Mutations of a minibinder against a Nisaea DUF1971 protein

The target is a DUF1971 domain-containing protein from Nisaea, with the sequence: MSTGTGARPALPPGAQHYSSSPRFTEVTVPAKLTGLHRTKPGVWGRLVVEEGALTFIEPGPAEYTDRLAAGEVEVIAPERPHRVAVDGPVVFLVEFYRE

The starting design, an 83-residue minibinder, is: QLRYDEVRTADELLRLMEELVREHPDAEAFVEALVEELRAARAGGASEAAERALYQSLAEQLYLFPRFFENLDFDDGEERRLQ

Predicted structure:
């Protein structure tokens, strides 16, 4: 379930995967991810939920939230402030892409 | 830095874990979960080949943890809350 406005970002056609986070769970997720952060310039992310669920949040006047369940993905555009809310069992990772 | 496919022993893996927590205190829960995975595999009688594959898998996760943060910008998040 998601709320917010506007079209969601998509990976550019030439973006290539170059790195990934380790897998995290509700026990191991770094606190920094639950606080506000962003990817560096030119860095795209794919937040991949493998088990359970978590909530992806882009704060702002038209705040966007998206509850991601197993098998679902959120694309993260460069430099956009975001965070995750982890309130139950989950296994997830982040894939990083650049052109 | 030691590549994950260069880790051959539990001692080398444990040293990487200690170094990670020293440099990134917020990795403690992550490292503890990896230590438990290692302990469970050794107690369960994993073959030598399976144990070596586990060392390399865990070392890769230790390698990825700090590199993951290199892709992110934390606009002084903790400092901003204090200001």
């Amino acid at each position: 379930m998601s709320t917010g406005t506007g079209a969601r970002p998509a990976l550019p056609p030439g973006a290539q995967h170059y790195s990934s986070s380790p897998r995290f769970t509700e026990v191991t997720v770094p606190a920094k991810l639950t606080g506000l952060h962003r990817t560096k310039p030119g860095v795209w992310g794919r937040l991949v939920v493998e088990e359970g669920a978590l909530t992806f949040i882009e704060p702002g006047p038209a705040e966007y939230t998206d509850r991601l369940a197993a098998g679902e993905v959120e694309v993260i555009a460069p430099e956009r402030p975001h965070r995750v809310a982890v309130d139950g069992p989950v296994v997830f990772l982040v894939e990083f892409y650049r052109e | 830095q030691l590549r994950y496919d260069e880790v051959r022993t539990a001692d080398e893996l444990l040293r990487l874990m200690e170094e990670l927590v020293r440099e990134h205190p917020d990795a403690e829960a992550f490292v503890e979960a990896l230590v438990e995975e290692l302990r469970a595999a050794r107690a369960g009688g994993a073959s030598e080949a399976a144990e070596r594959a586990l060392y390399q898998s865990l070392a890769e996760q230790l390698y990825l943890f700090p590199r993951f943060f290199e892709n992110l910008d934390f606009d002084d998040g903790e400092e901003r809350r204090l200001q």

All binding effects are predictions drawn from computed structures, and nothing here is measured.

The first mutant, F68W, replaces a phenylalanine in binder helix 3 that lies against target S21, F24, L33, V94 and F96. It is predicted to bind less avidly than the starting design, which serves as the reference until a mutant improves on it. The tryptophan reaches target P22 but loses V94, suggesting that the larger ring sits less well in this mostly hydrophobic patch.

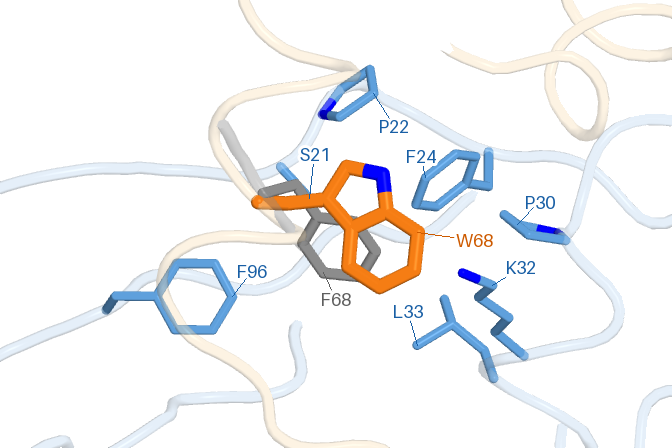
F68W near target F24, L33 and F96, with the old side chain gray, the new one orange and target residues blue. Dashes in these pictures mark polar contacts in a single prediction; only those that persist from model to model count as bonds in the text.

In F68Y+E70M+F74K, the same position changes along with E70, which grazes target K40, and F74, which rests on target K32 and H37. Given these mutations, the binder is expected to bind worse. Y68 loses target V94, K74 finds no steady partner, and binder L72 trades target F96 for K32. The M70 backbone hydrogen-bonds to target K40, but this apparently cannot offset the lost packing. No single mutation can be blamed.

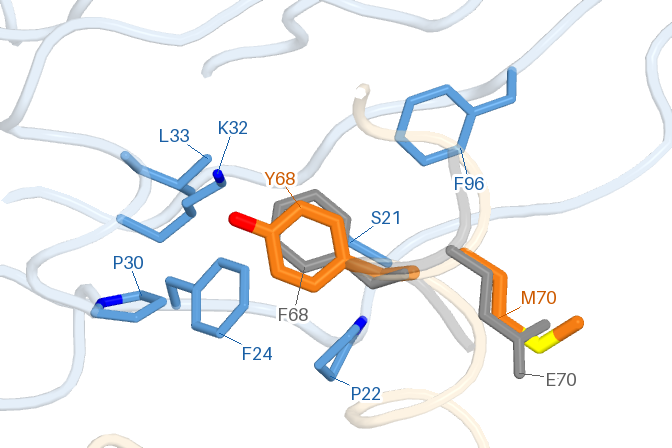
F68Y and E70M, with target S21, F24, L33 and F96.

L72Q alters a leucine in the loop after helix 3 that contacts target H37, T39 and F96. Once it is introduced, the design becomes a weaker binder in the prediction. Glutamine keeps target T39 and F96 but loses H37, and its polar amide is probably a poor substitute for a hydrocarbon surface.

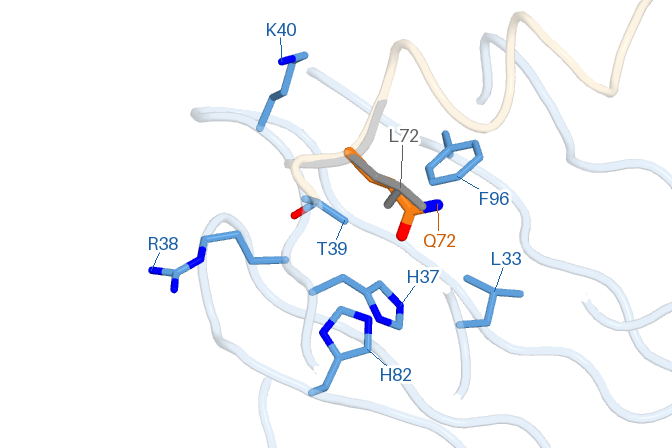
L72Q, with target H37, T39 and F96.

L64F enlarges a helix 3 leucine that sits on target S21 and P22. The computed result is a loss in affinity. Phenylalanine only brushes target S20 and P22, so the rigid ring seems unable to settle where leucine fits.

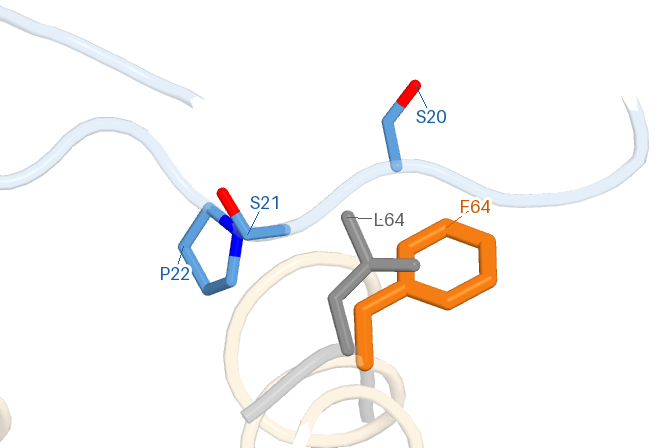
L64F beside target S20, S21 and P22.

D75T replaces a loop aspartate that forms a salt bridge with target R38. This mutant is predicted to bind about as avidly as the reference and is not retained. Threonine has no lasting contact, but binder D76 and G77 engage target L36, and the E70 backbone bonds to target K40. These gains may compensate, or the salt bridge may contribute little.

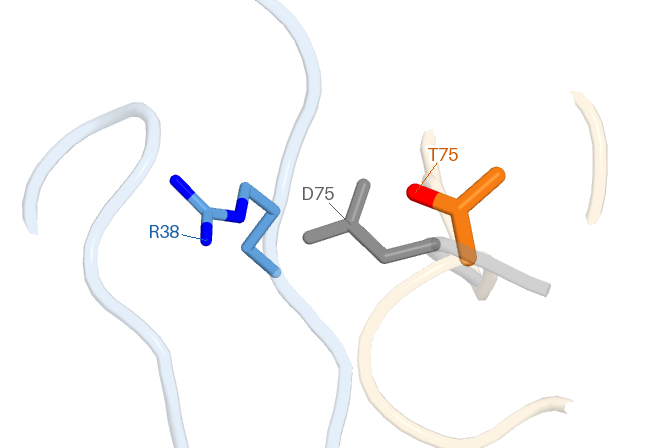
D75T beside target R38.

A33T+F65W+F68Y changes A33, which barely reaches target T28, F65, which covers target P22, F24 and P30, and F68 in its hydrophobic patch. With this set, the binder is predicted to bind worse. T33 now meets target T28 and Y68 adds target P22, but W65 loses P22 and binder F30 leaves target F24. The enlarged aromatics may crowd the interface, although their effects are not separated.

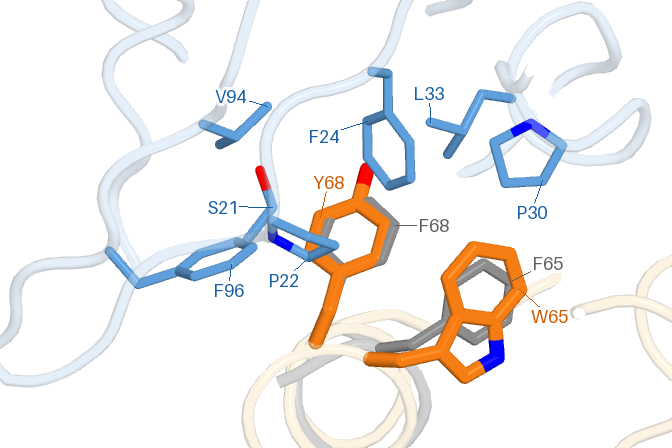
F68Y and F65W, with target P22, F24, P30 and L33.

L72Y returns to the leucine lying on target H37, T39 and F96. The modelled binder becomes neither appreciably tighter nor weaker, and leucine stays. Tyrosine preserves those contacts and adds target L33, while binder F68 exchanges target V94 for P22. Taken with L72Q, this suggests that the site needs a substantial nonpolar surface but gains little from extra size.

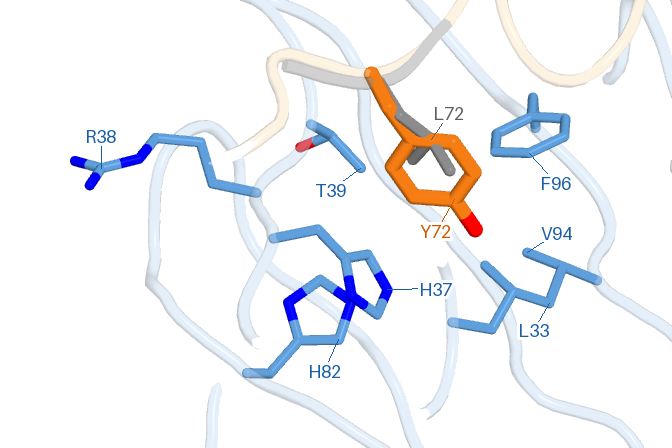
L72Y, with target L33, H37, T39 and F96.

F30L shrinks a helix 2 residue that touches target P22, F24 and T28. The prediction is a gain in affinity, and the mutant becomes the reference. Leucine retains target P22 and T28 and gives up F24. The contacts alone do not explain the gain, though a smaller side chain may let its neighbours seat more comfortably.

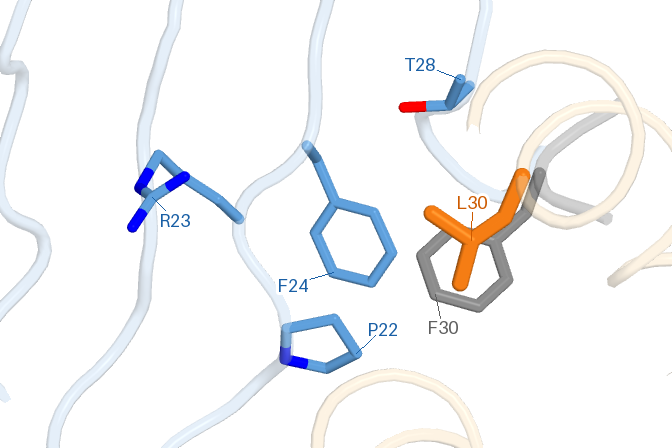
F30L, with target P22, F24 and T28.

On this background, D26W+L72A+F74I alters D26, at the fringe of target P30 and K32, together with L72 and F74, which between them cover target K32, H37, T39 and F96. The mutant is expected to bind far less avidly than the reference. No reliable bound arrangement emerges, so its contacts cannot be described. Reduced loop packing is a plausible cause, but the bulky tryptophan could also contribute.

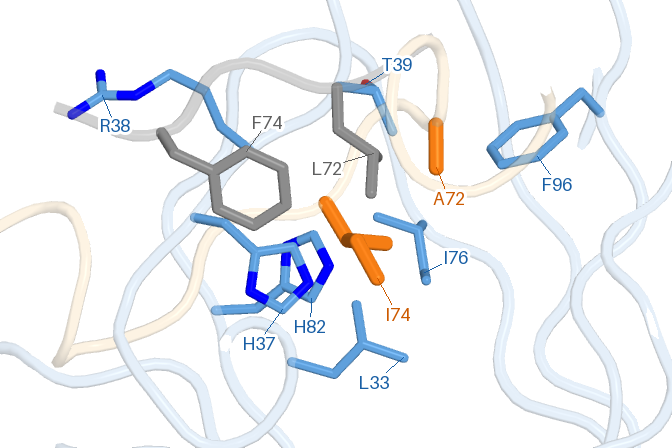
L72A and F74I laid onto the earlier design's pose, with target H37, T39 and F96.

L64V+F65H+F74Y changes L64 and F65, which together span target S21, P22, F24 and P30, and F74, next to target K32 and H37. Given these mutations, the binder is predicted to bind much worse. Its placement on the target is again uncertain. A more polar ring at position 65 and a β-branched valine within the helix are both possible liabilities.

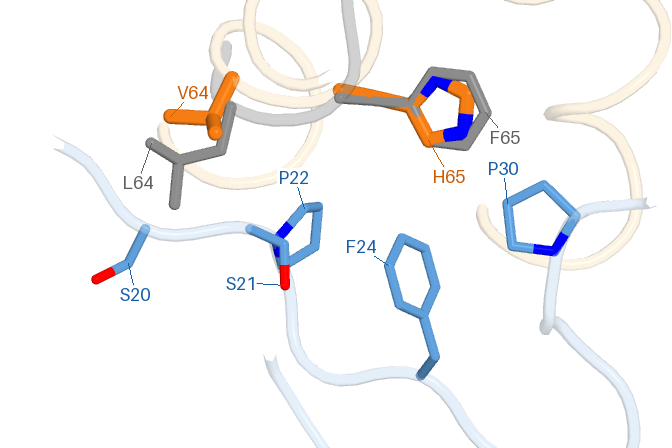
F65H and L64V, with target S21, P22, F24 and P30.

D75S revisits the aspartate paired with target R38. Once serine is introduced, the binder is expected to be about as tight as before, and the reference stands. The salt bridge disappears, while binder E70, D73 and D76 pick up contacts with target K40, R38 and L36, respectively. As with threonine, the charge pair appears dispensable when neighbouring residues can engage.

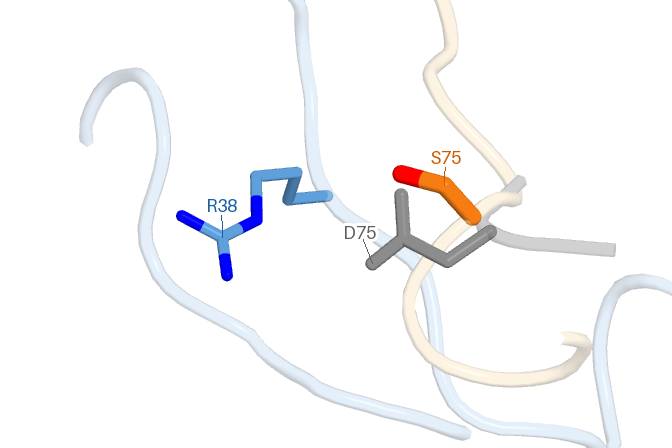
D75S beside target R38.

F65M exchanges only the ring lying over target P22, F24 and P30. The computed outcome is a large loss in affinity. Methionine touches the same residues, and binder D26 even gains target K32, so the identity of the partners does not explain the drop. A flat aromatic face probably matches the proline and phenylalanine rings in a way that a flexible chain cannot.

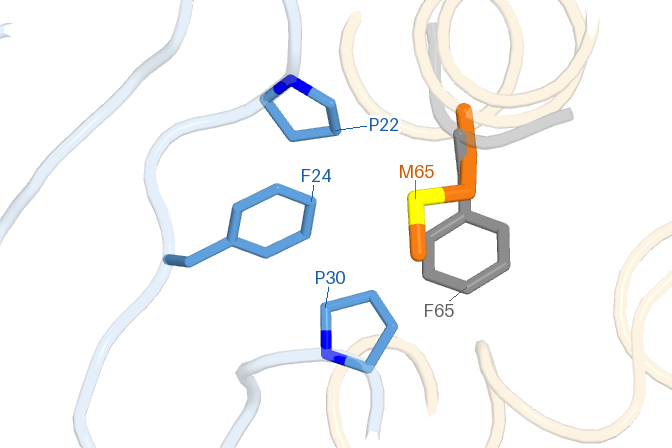
F65M, with target P22, F24 and P30.

L30F+L64F+F65I changes the binder residues gathered around target P22, of which L30 also meets target T28, L64 target S21, and F65 target F24 and P30. This mutant is predicted to bind far less avidly than the reference. F30 regains target F24 and binder D26 forms a salt bridge with target K32, but F64 and I65 make only glancing contact. Poorer helix 3 packing is a likely cause, consistent with the single mutants, and reversing F30L may add to it.

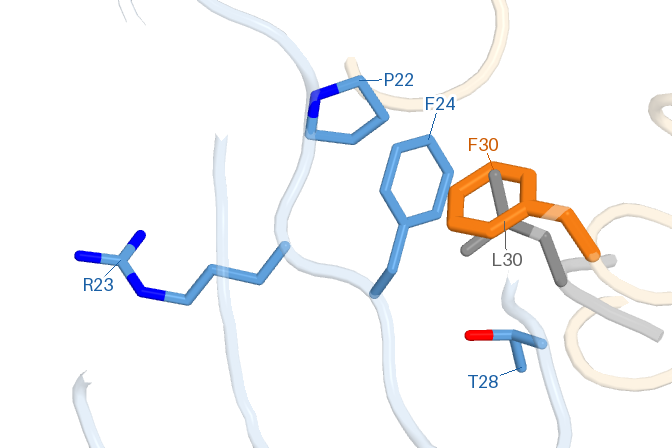
L30F, with target P22, F24 and T28.

V31A trims a helix 2 valine that has no stable contact with the target. If given this mutation, the binder is expected to bind worse. Alanine makes no such contact either, so the interface offers no direct explanation. Valine may help to support the binder's own fold.

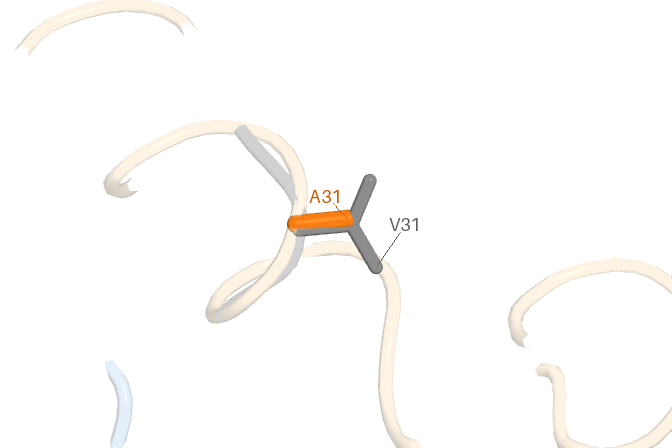
V31A, with no target residue close enough to be drawn.

F68M replaces the ring that, in the current reference, contacts target S21, P22, F24, L33, V94 and F96. The design becomes a tighter binder in the prediction, and F68M is carried forward with F30L. Methionine keeps target S21, F24, L33 and F96, while binder F69 loses target P30. Since the contacts narrow, the benefit presumably lies in fit, with a flexible chain adapting to a patch that accommodates larger rings less well.

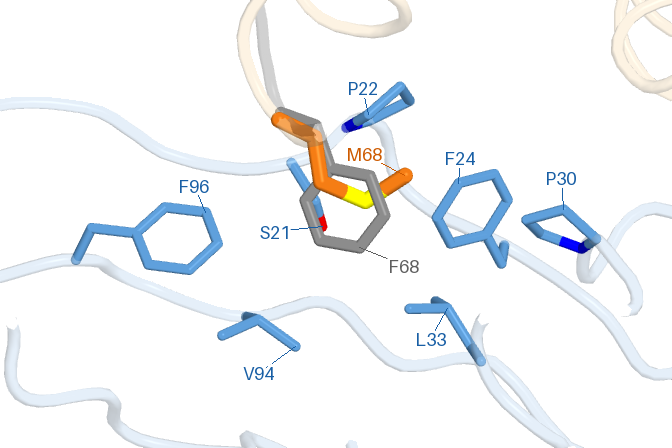
F68M, with target S21, F24, L33 and F96.

D73E lengthens a loop residue that leans on target R38 and shares a backbone-to-backbone hydrogen bond with it. Predicted affinity is essentially unchanged, and the mutant is set aside. Glutamate keeps the bond but lies against target K40, which also bonds to the backbone of binder E70. An interaction made through the main chain would be expected to tolerate such a swap.

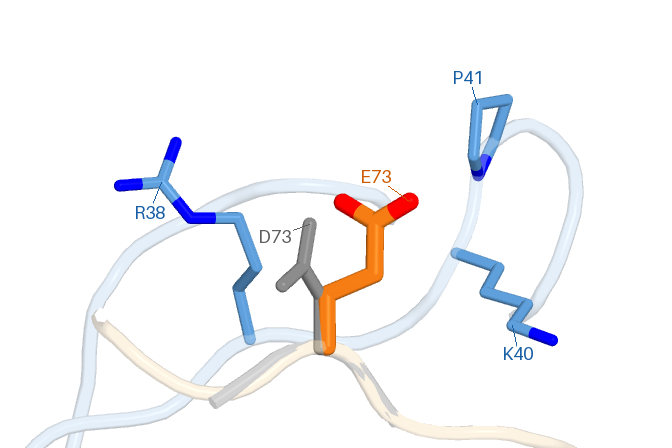
D73E, with target R38, K40 and P41.

A29P alters a helix 2 alanine in contact with target T28. The mutant is expected to bind about as avidly as the reference, which keeps its alanine. Proline touches the same threonine. It often disrupts helices, but may be tolerated here because it lies near the beginning of one.

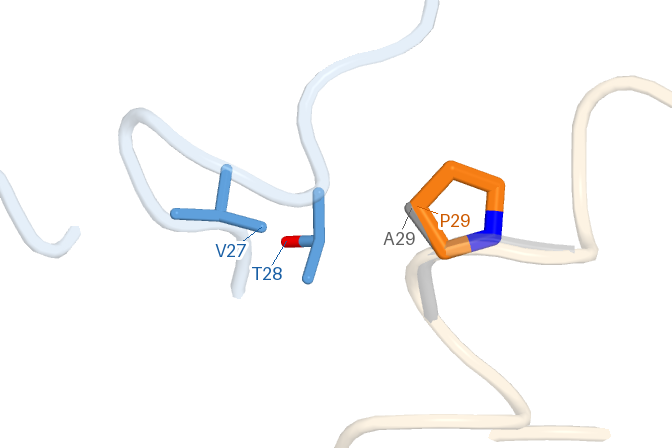
A29P beside target V27 and T28.

P66G+F69M+D73E combines mutations at P66, which has no steady target partner, F69, which now rests on target K32, and D73, bonded to target R38. With these, the binder is predicted to bind better, and the mutant becomes the reference. G66 still lacks a partner, M69 stays on target K32, and E73 keeps its backbone bond while leaning on target K40. Binder D26 now lies against target P30 and K32 and hydrogen-bonds to the K32 backbone, hinting at a small repositioning. As D73E alone makes little difference, P66G, F69M or the combination is the more probable source of the gain.

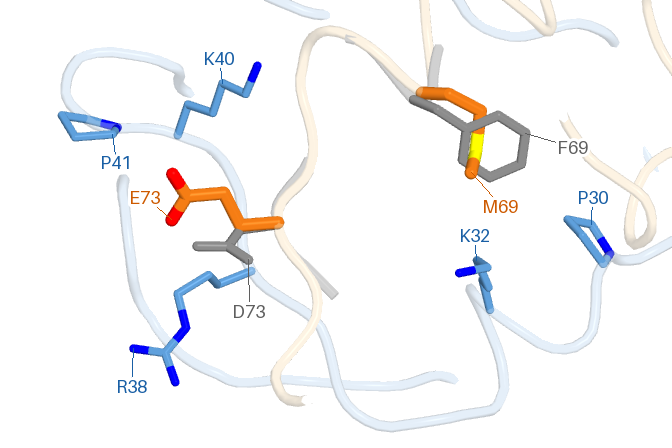
D73E and F69M, with target P30, K32, R38 and K40.

E73D reverts the glutamate that contacts target K40 and the backbone of R38. The modelled binder becomes neither clearly tighter nor weaker, so E73 remains. Aspartate preserves the backbone bond and returns to lie on target R38, while binder L72 replaces E70 in a backbone hydrogen bond to target K40. Again, the choice of acid seems to matter little.

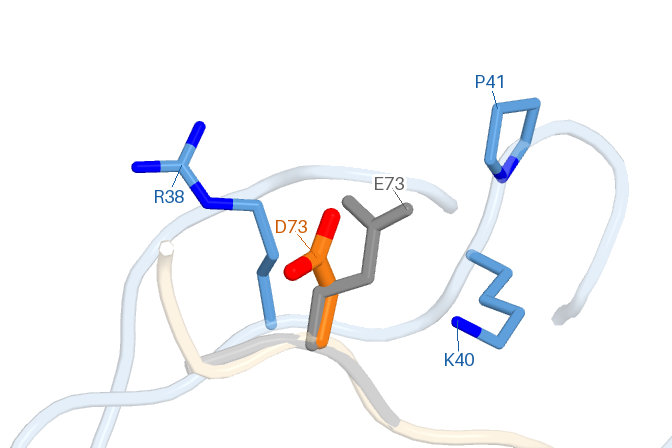
E73D, with target R38, K40 and P41.

The best design overall carries F30L+P66G+F68M+F69M+D73E. It is predicted to bind far better than the starting design, through a confidently modelled interface, and its sequence is: QLRYDEVRTADELLRLMEELVREHPDAEALVEALVEELRAARAGGASEAAERALYQSLAEQLYLFGRMMENLEFDDGEERRLQ

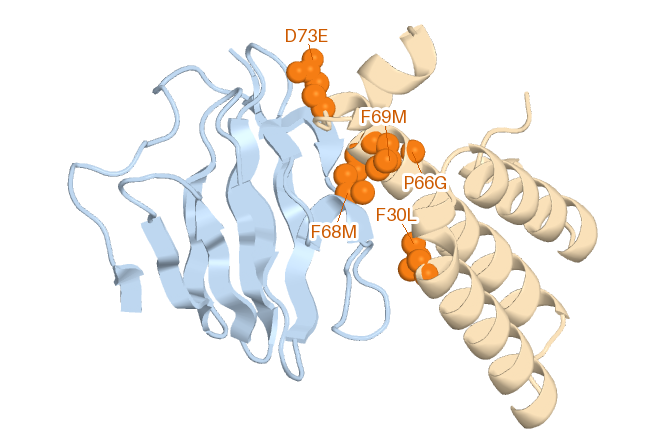
The whole final complex, with the target pale blue, the binder pale orange and side chains that differ from the start as orange spheres.

Against this target, the predictions favor well-fitted hydrophobic side chains over added bulk. Binder position 65 is best served by phenylalanine on target P22, F24 and P30, whereas position 68 prefers methionine against target S21, F24, L33 and F96. The same phenylalanine-to-methionine exchange thus has opposite predicted effects one helical turn apart. Leucine is favored over phenylalanine at positions 30 and 64, both next to target P22. Binder G66 and M69 are supported only as part of a combination, in which D26 closes onto target P30, A31 and K32.

In the binder's loop, position 72 accepts leucine or tyrosine against target H37, T39 and F96. Position 73 bonds to target R38 through its backbone and takes either acid, while position 75 can give up its salt bridge. F74, on target K32 and H37, seems worth keeping, although it is never mutated alone. So does N71, at the end of helix 3, which is never varied but hydrogen-bonds to target Y18 and the backbone of K40. The predictions argue against larger rings at binder position 68, replacing F65, glutamine at 72, and trimming V31 to alanine, even though that valine makes no steady contact with the target.